# A minibinder for a bacterial 16S rRNA methyltransferase

A helical phenylalanine, its ring lying between both helices of an 84-residue minibinder, marked this site on the bacterial 16S rRNA (cytidine(1402)-2'-O)-methyltransferase. All structures and binding effects described here were computed, not measured.

Target sequence: MLYIVATPIGNLDDLSLRQAKTLATSDIILAEDTRSAQTLLEAIRNRFSITVTCSAVWSYYKEKEFQKLPEIVDLLKQDKNISLISDAGTPLVSDPGYLLVKSCIQRNIPITVIPGPSAITTALVYSGFNPQEHMFFGFFPKKEGQLLQLIDRLKQIKTIFPDMVFVFYESPLRIVKTLQLINQLECGFEIVICREMTKKFEEIVRGPIDELIKRDYKGEITVVIK

Starting binder: MTPFEELPPEDQHTVRRRQARHEEALRKMAEKLEDGRRRGLPPEEMAELEQESEEFNRNYAREIAEDGEFYLDALERARARRAQ

Structure prediction before any mutation:
């Protein structure tokens, strides 16, 4: 069976027993960074007192996906338990594993998702907005022209879905410029900035855009807009 | 026998060519990004390069999915022929 295993987004105390058990007993763990995977297995051993019987940790990244696809599919058809993890942070489809998941679905190979922390859902809760209707767009566009086009599309969506909430990632290096451009458009959006969620210096910032622009931002940023 | 070795020679050639293309495409995009950072490109130019990378990633995901389907289908056909 293929297990898609979520991992903590910044705090190892968020590692669930089900994540720990699944990884510890996998025949193979597919990881982009095998050192990060070994660190995670060591934390599992120490925090849960679980015997780690995992036979192998394989380096698995975009350049290897195509080459390894038939071998992994064959192992899954031989009833091997294979876990796929990504590095902490980005839940986007751009991570290795899209090809494998799609291939398994098309060939009716069993897949199980072991759920875990999500920056998107965590930020939605922190925002205080009604999260029932929300869209996630990944990172804000980096070019101003495309950001302007995006903001115009968000305004159009709000005319049809007035309660829609929008979620984005942003770089600490770009967040002030992005806020300045949004502010110039006078869109009436409410903005909540979540930085370093689950970590020691976690900070949730609210207020007028004029005040948000004046702050210094570091670390990982998730932005929620209403 | 590896799954690749089960393929007919012409399918082995196609798979190798597609693998090399994917590896080269990924390497070229990674080299562009690294070169831009190393040279200290102006923020506007670096933003253009990063946007190019995002477009590349979307197109790459589609292309590798199509090629992965070819690879697995070719393997299934080769195995079905042996089972006759």
């Amino acid at each position: 069976m293929l297990y898609i295993v979520a991992t903590p987004i910044g705090n190892l105390d968020d590692l669930s027993l089900r994540q720990a058990k699944t990884l510890a007993t996998s025949d193979i763990i597919l990881a982009e960074d095998t050192r990060s995977a070994q660190t995670l297995l060591e934390a599992i051993r120490n925090r849960f007192s679980i015997t780690v019987t995992c036979s192998a940790v394989w380096s698995y990244y975009k350049e290897k996906e195509f080459q390894k696809l038939p071998e992994i599919v064959d192992l899954l058809k031989q009833d091997k338990n294979i876990s796929l993890i990504s590095d902490a942070g980005t839940p986007l489809v751009s991570d290795p594993g899209y090809l494998l998941v799609k291939s398994c679905i098309q060939r009716n190979i069993p897949i199980t998702v072991i759920p875990g922390p999500s920056a998107i859902t965590t930020a939605l809760v922190y925002s205080g907005f009604n999260p029932q209707e929300h869209m996630f767009f990944g990172f804000f566009p980096k070019k101003e022209g495309q950001l302007l086009q995006l903001i115009d599309r968000l305004k159009q969506i709000k005319t049809i879905f007035p309660d829609m909430v929008f979620v984005f990632y942003e770089s600490p290096l770009r967040i002030v410029k992005t806020l300045q451009l949004i502010n110039q458009l006078e869109c009436g959006f409410e903005i909540v900035i979540c930085r370093e969620m689950t970590k020691k210096f976690e900070e949730i910032v609210r207020g007028p855009i004029d005040e948000l622009i004046k702050r210094d931002y570091k670390g990982e940023i998730t932005v929620v807009i209403k | 026998m590896t799954p690749f070795e089960e393929l007919p020679p012409e399918d082995q050639h196609t798979v190798r060519r597609r693998q090399a293309r994917h590896e080269e495409a990924l390497r070229k995009m990674a080299e562009k990004l690294e070169d831009g950072r190393r040279r200290g490109l102006p923020p506007e130019e670096m933003a253009e390069l990063e946007q190019e990378s995002e477009e590349f990633n979307r197109n790459y995901a589609r292309e590798i999915a199509e090629d992965g389907e070819f690879y697995l289908d070719a393997l299934e056909r080769a195995r079905a022929r042996r089972a006759q």

That ring belonged to target Phe66. Binder helix 2 ran past it, reaching target Lys142 and Lys143 at one end and Pro70 and Arg107 at the other. Each design was made from the best so far, called the parent sequence.

## Q19F, Q51Y and Y71I

Binder Gln19 touched target Phe66 and Gln67, Gln51 hydrogen-bonded to target Gln146, and Tyr71 lay against target Phe66 and Pro70. The mutated complex was predicted to be far looser than the parent's. No reliable binding geometry emerged; losing the hydrogen bond or the tyrosine ring may have contributed.

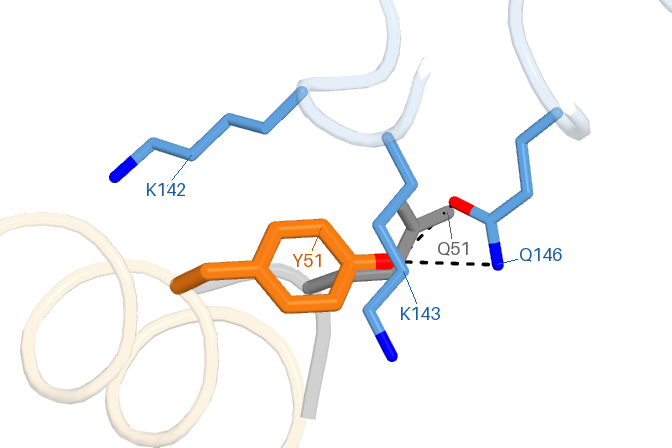
Q51Y beside target Lys142, Lys143 and Gln146, with the old side chain gray, the new one orange and target residues blue. Throughout, dashed lines are the polar contacts of just the one model drawn; some don't hold up in repeat predictions, and the text doesn't count them.

## E48D

Binder Glu48, early in helix 2, rested against target Lys143. Shortening it neither helped nor hurt predicted binding. Asp48 formed a salt bridge with that lysine, perhaps too solvent-exposed to matter, and the parent sequence was retained.

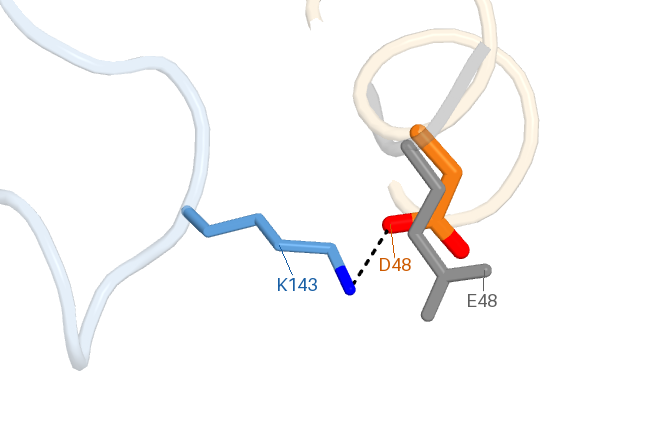
E48D beside target Lys143.

## R18M, E48D and A61K

Binder Arg18 touched target Phe66, Glu48 met target Lys143, and Ala61 only grazed target Tyr98. The model suggested higher affinity than before, and this design became the parent sequence.

Met18 kept the Phe66 contact without a charge, Lys61 lay against Tyr98, and binder Asp48 and Glu50 formed salt bridges with target Lys143 and Lys142, respectively. Since E48D alone had been neutral, the gain probably involved one or both of the other mutations, each offering aliphatic surface to an aromatic ring.

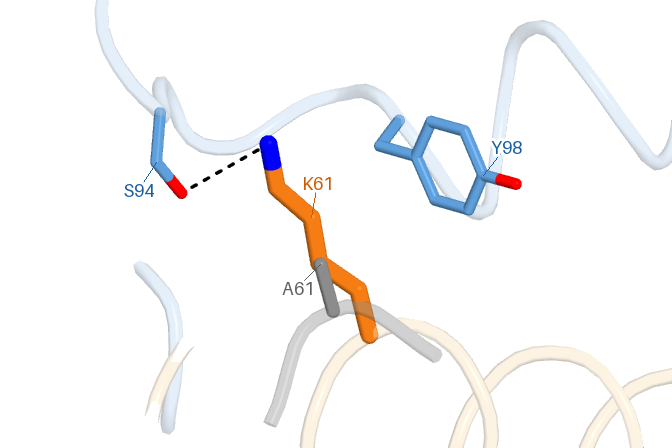
A61K beside target Ser94 and Tyr98.

## L26Y, D67R and E76K

Binder Leu26 contacted target Lys62 and Glu63, Asp67 bordered target Phe66, and Glu76 paired with target Lys77 and Arg107. The computed verdict was strongly detrimental, and the binder could not be placed with confidence. Lys76 would have faced two positive charges, a plausible cause that was not tested alone.

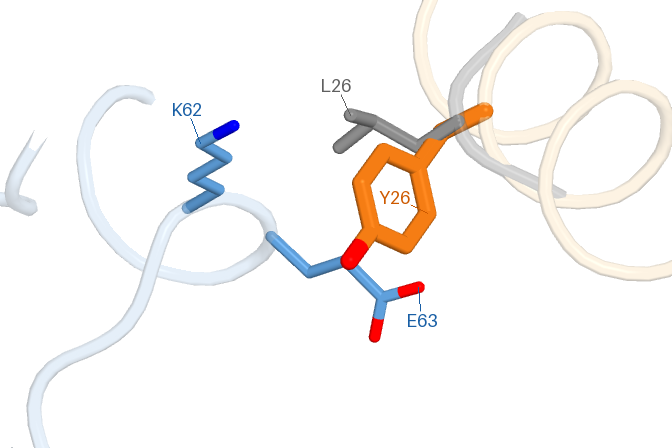
L26Y overlaid on the earlier pose, beside target Lys62 and Glu63.

## L26T, Y71F and L72A

Binder Leu26 adjoined target Lys62 and Glu63, Tyr71 covered target Phe66 and Pro70, and Leu72 nestled among target Leu69, Pro70, Val73 and Arg107. Against the parent sequence, the variant lost heavily on predicted affinity. It had no dependable pose, possibly because alanine left the largely nonpolar site around position 72 unfilled.

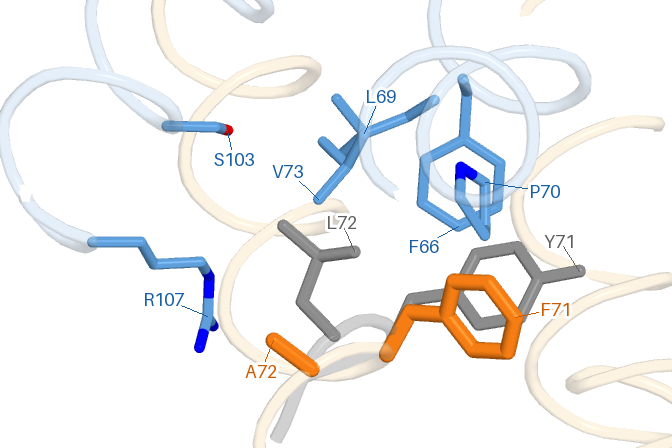
L72A and Y71F overlaid on the earlier pose, near target Phe66, Pro70 and Val73.

## Q19L, H22F and L72Q

Binder Gln19 and His22 flanked target Phe66 from helix 1, while Leu72 occupied the patch around target Val73. The new complex was expected to be much looser, and its geometry was uncertain. A polar amide may have suited that patch poorly, although the changes beside Phe66 could also have been responsible.

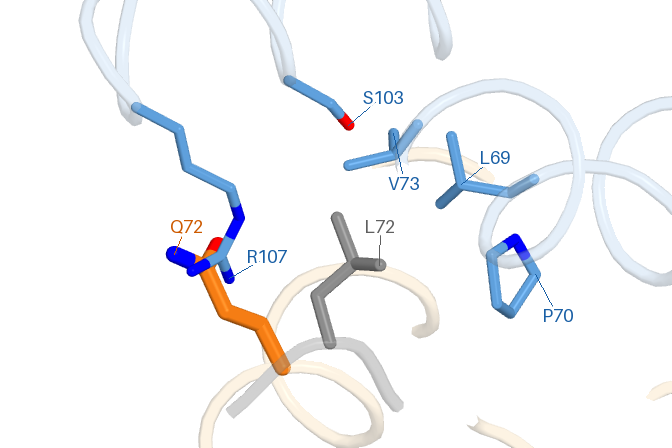
L72Q overlaid on the earlier pose, near target Leu69, Pro70 and Val73.

## A65S and R79S

Binder Ala65 touched target Lys102, and Arg79 formed a salt bridge with target Asp74. The two serines severely hurt predicted binding, leaving no credible docked arrangement. Removing the ion pair, or bringing a hydroxyl near the hydrocarbon of target Leu99, might explain the loss.

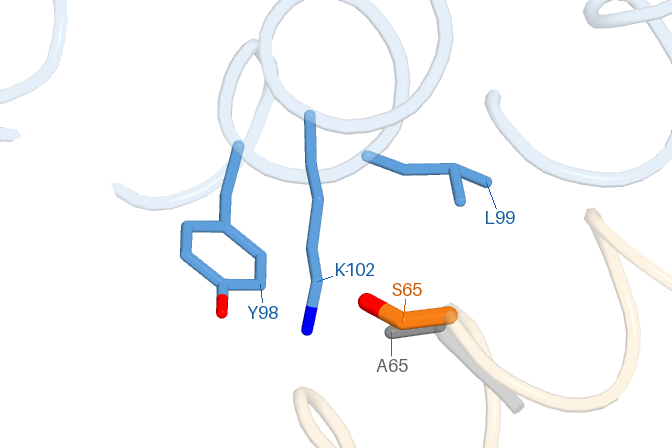
A65S beside target Tyr98, Leu99 and Lys102.

## I64T, Y71F and L72A

Binder Ile64 met target Glu65, Phe66 and Leu99, while Tyr71 and Leu72 shared target Pro70. The model put affinity far lower than before and settled on no clear pose. Both I64T and L72A removed hydrophobic surface from helix 2, which probably weakened its central packing.

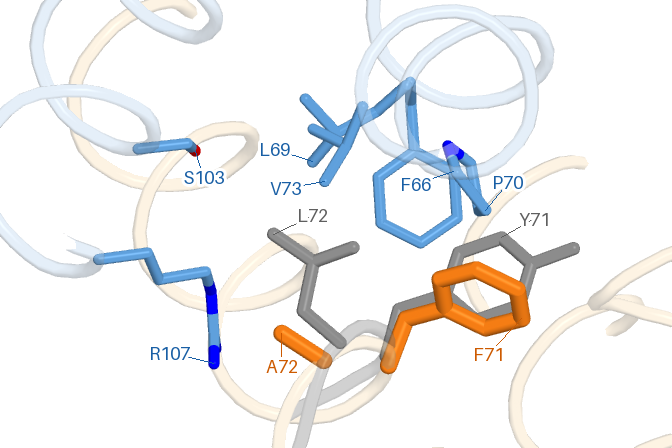
L72A and Y71F superimposed on the earlier pose, near target Phe66, Leu69 and Pro70.

## E23L and A65V

Binder Glu23 had no lasting partner on the target, and Ala65 reached only target Lys102. The computed verdict was beneficial, and both mutations entered the parent sequence.

Leu23 now touched target Glu63, Val65 spread across target Tyr98, Leu99 and Lys102, and binder Glu69 gained contact with target Gln106. Valine may have filled space that alanine left empty, while leucine removed a negative charge near Glu63. Their contributions were not separated.

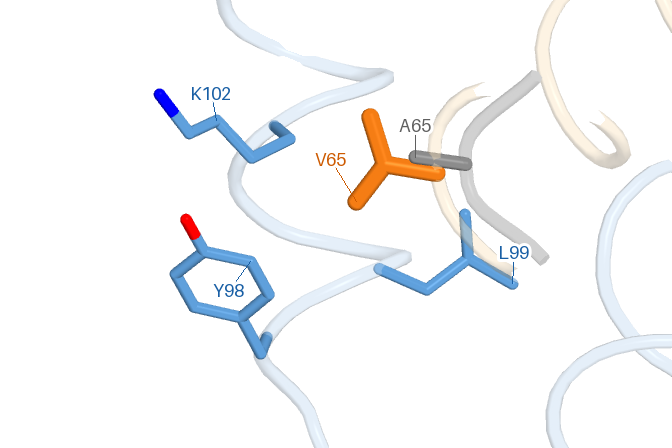
A65V beside target Tyr98, Leu99 and Lys102.

## Q19F, E54L and D67Y

Binder Gln19 and Asp67 bordered target Phe66, whereas Glu54 made no persistent contact in this parent. The variant lost to the parent sequence on predicted affinity. Both new rings touched Phe66 and Leu54 reached target Lys142, but binder Ala47 lost target Lys143. Contacts were mostly gained, so they did not readily explain the decline.

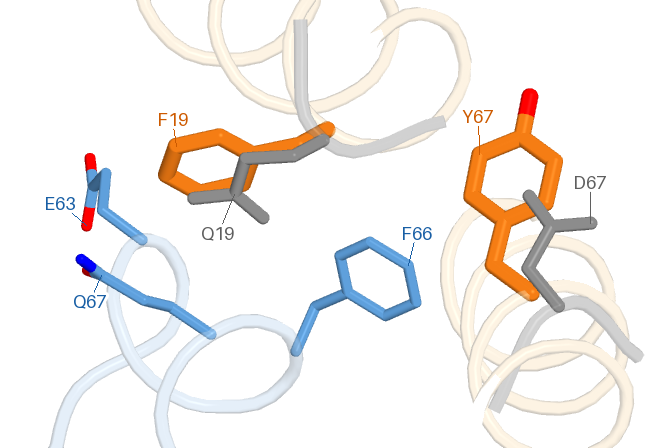
Q19F and D67Y beside target Glu63, Phe66 and Gln67.

## Q19Y and I64W

Binder Gln19 and Ile64 both touched target Phe66, and the isoleucine also reached target Leu99. The resulting complex was modelled as far looser. Tyr19 met target Phe66 and Gln67, but Trp64 turned to target Lys62, and contacts with target Tyr98, Gln106 and Lys143 were lost elsewhere. The indole was probably too bulky for isoleucine's place.

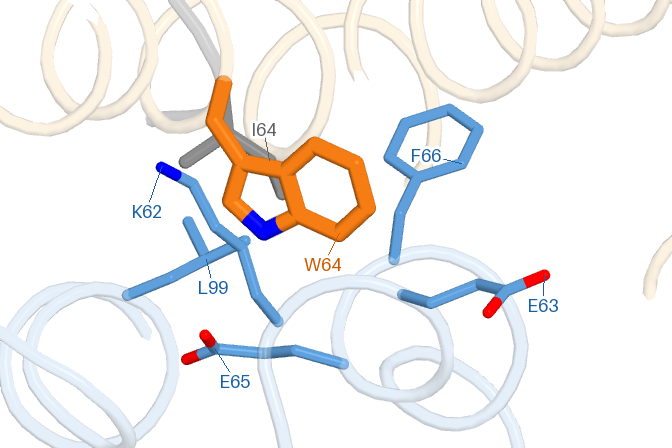
I64W near target Lys62, Phe66 and Leu99.

## L26F, A47V and Q51M

Binder Leu26 lay against target Lys62 and Glu63, Ala47 against target Lys142 and Lys143, and Gln51 hydrogen-bonded to target Gln146. Together the mutations badly hurt predicted binding. Phe26 kept its partners, but Val47 moved to target Leu173 and Arg174, and Met51 to target Phe139 and Lys142. The hydrogen bond and binder Asp48's salt bridge disappeared, suggesting that this end of helix 2 had shifted.

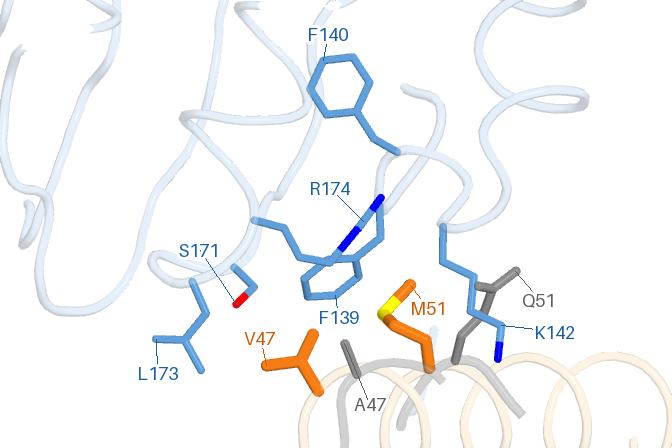
Q51M and A47V near target Phe139, Lys142, Leu173 and Arg174, with the old binder overlaid on the new pose.

## I64V, Y71F and L72E

Binder Ile64, Tyr71 and Leu72 covered the target surface from Leu99 across Phe66 to Val73. The model suggested much lower affinity and gave no trustworthy placement. Despite nearby target Arg107, burying a carboxylate at position 72 was probably costly, though the other mutations may have added to the loss.

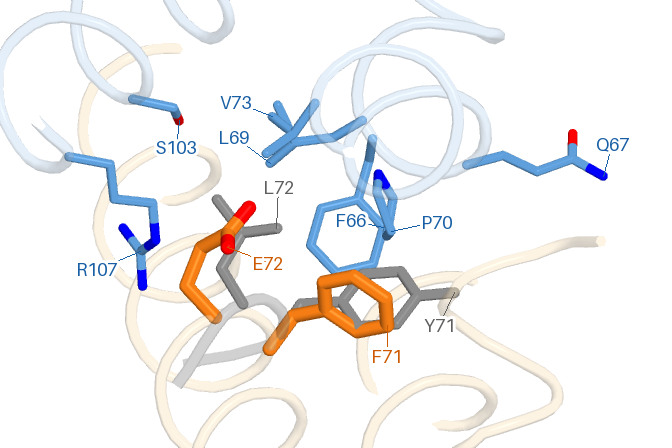
L72E and Y71F overlaid on the earlier pose, near target Phe66, Pro70, Val73 and Arg107.

## A47Q

Binder Ala47 sat against target Lys142 and Lys143. The computed verdict on glutamine was detrimental. Gln47 retained only the Lys142 contact, which suggested that a small side chain let the helix approach this loop more closely.

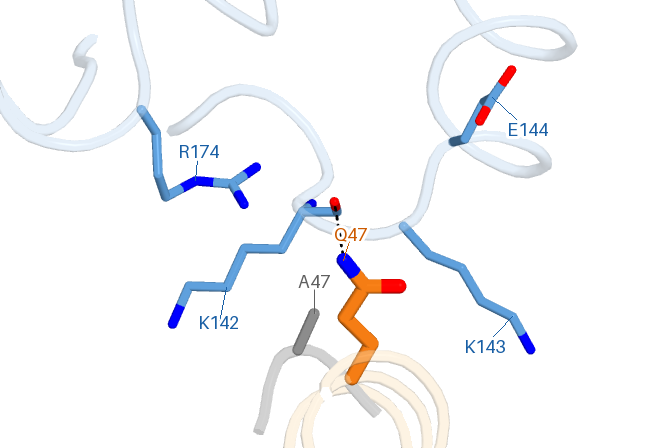
A47Q beside target Lys142, Lys143, Glu144 and Arg174.

## E69F

Binder Glu69 touched target Gln106 and formed a salt bridge with target Arg107. The variant won on predicted affinity and became the parent sequence.

Phe69 gave up the ion pair and lay along target Lys102, Ser103 and Gln106. Polar residues also carry methylene groups, and covering these with a ring was apparently worth more than the salt bridge.

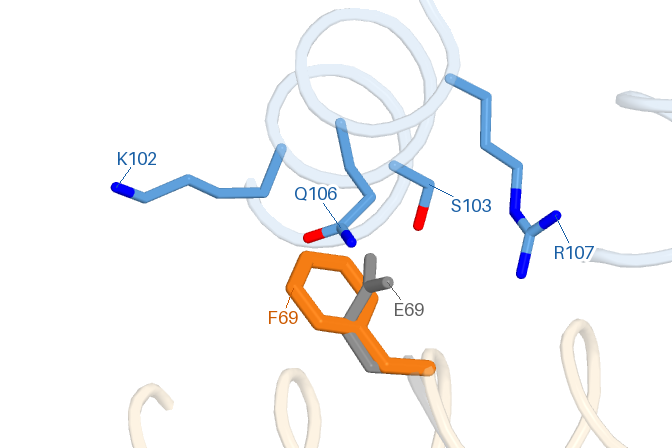
E69F beside target Lys102, Ser103, Gln106 and Arg107.

## V65Y, F69W and L72E

Binder Val65 and Phe69 lined the target helix around Lys102, and Leu72 sat by target Val73. The mutated complex was predicted to be far looser, with no well-defined orientation. Crowding by the larger rings and burial of a charge were both plausible causes.

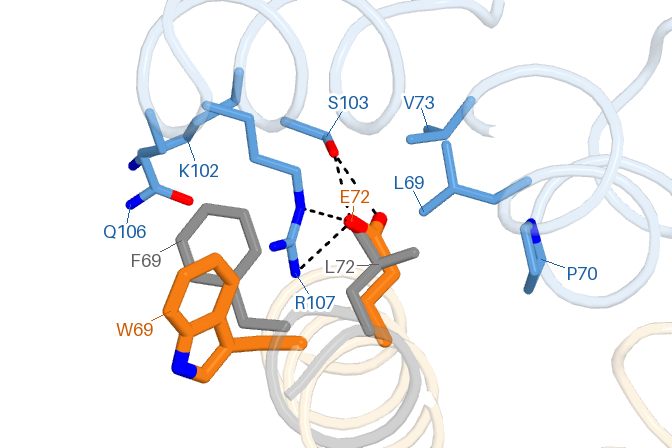
L72E and F69W near target Val73, Lys102, Gln106 and Arg107.

## E54D

In this parent, binder Glu54 formed a salt bridge with target Lys142. Aspartate neither helped nor hurt computed binding and was not kept. Asp54 had no stable partner, implying that the bridge contributed little.

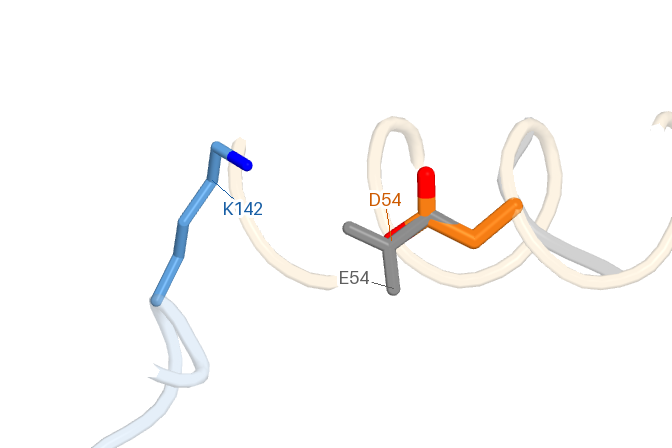
E54D beside target Lys142.

## F69W and L72Y

Binder Phe69 rested on target Lys102, Ser103 and Gln106, and Leu72 on target Leu69, Pro70, Val73 and Arg107. The variant lost by a wide margin on predicted affinity. No convincing complex was found, perhaps because two enlarged side chains, one turn apart, held helix 2 off the surface.

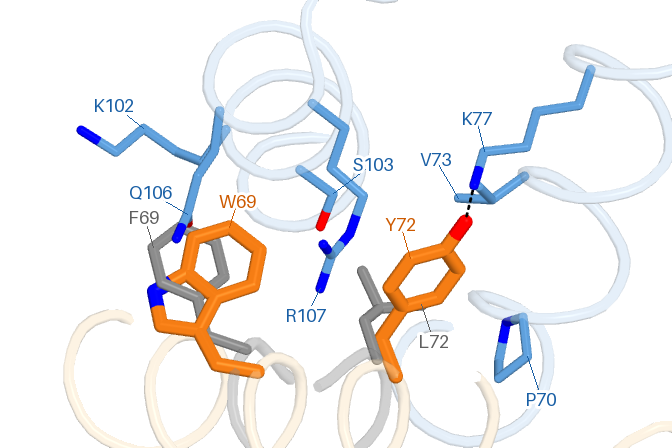
L72Y and F69W near target Pro70, Val73, Gln106 and Arg107.

## The final design

The best design was the one that added E69F, and it also carried R18M, E23L, E48D, A61K and A65V. It was predicted to bind far better than the starting binder, through a confidently modelled interface.

Final binder: MTPFEELPPEDQHTVRRMQARHLEALRKMAEKLEDGRRRGLPPEEMADLEQESEEFNRNYKREIVEDGFFYLDALERARARRAQ

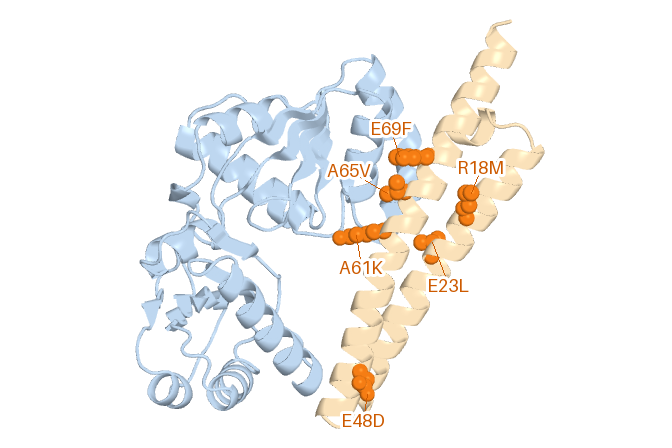
The final complex, with the target pale blue, the binder pale orange and side chains that differ from the start as orange spheres.

## What the predictions favored

The predictions favored enclosing target Phe66 with binder Val15, Met18, Gln19, His22, Ile64, Asp67 and Tyr71, and placing Leu72 against target Leu69, Pro70 and Val73. Every design that altered Ile64, Tyr71 or Leu72 fared far worse, although none of these was changed alone.

Along the target helix from Tyr98 to Gln106, the preference was for well-fitted hydrocarbon: a long lysine at binder position 61, which also paired with target Asp95, a compact valine at 65 and a phenylalanine at 69. Only the last was shown to help by itself. At the edges, the favored binder kept a small Ala47, a Gln51 hydrogen bond to target Gln146, acidic Asp73 and Glu76 facing target Arg107, and Arg79 facing target Asp74. Either acidic side chain served at 48 and 54.

The predictions disfavored extra bulk at binder position 47, as well as combinations that put aromatic rings at 19, tryptophan at 64 or 69, a positive charge at 76, or a small, polar or aromatic residue in place of Leu72.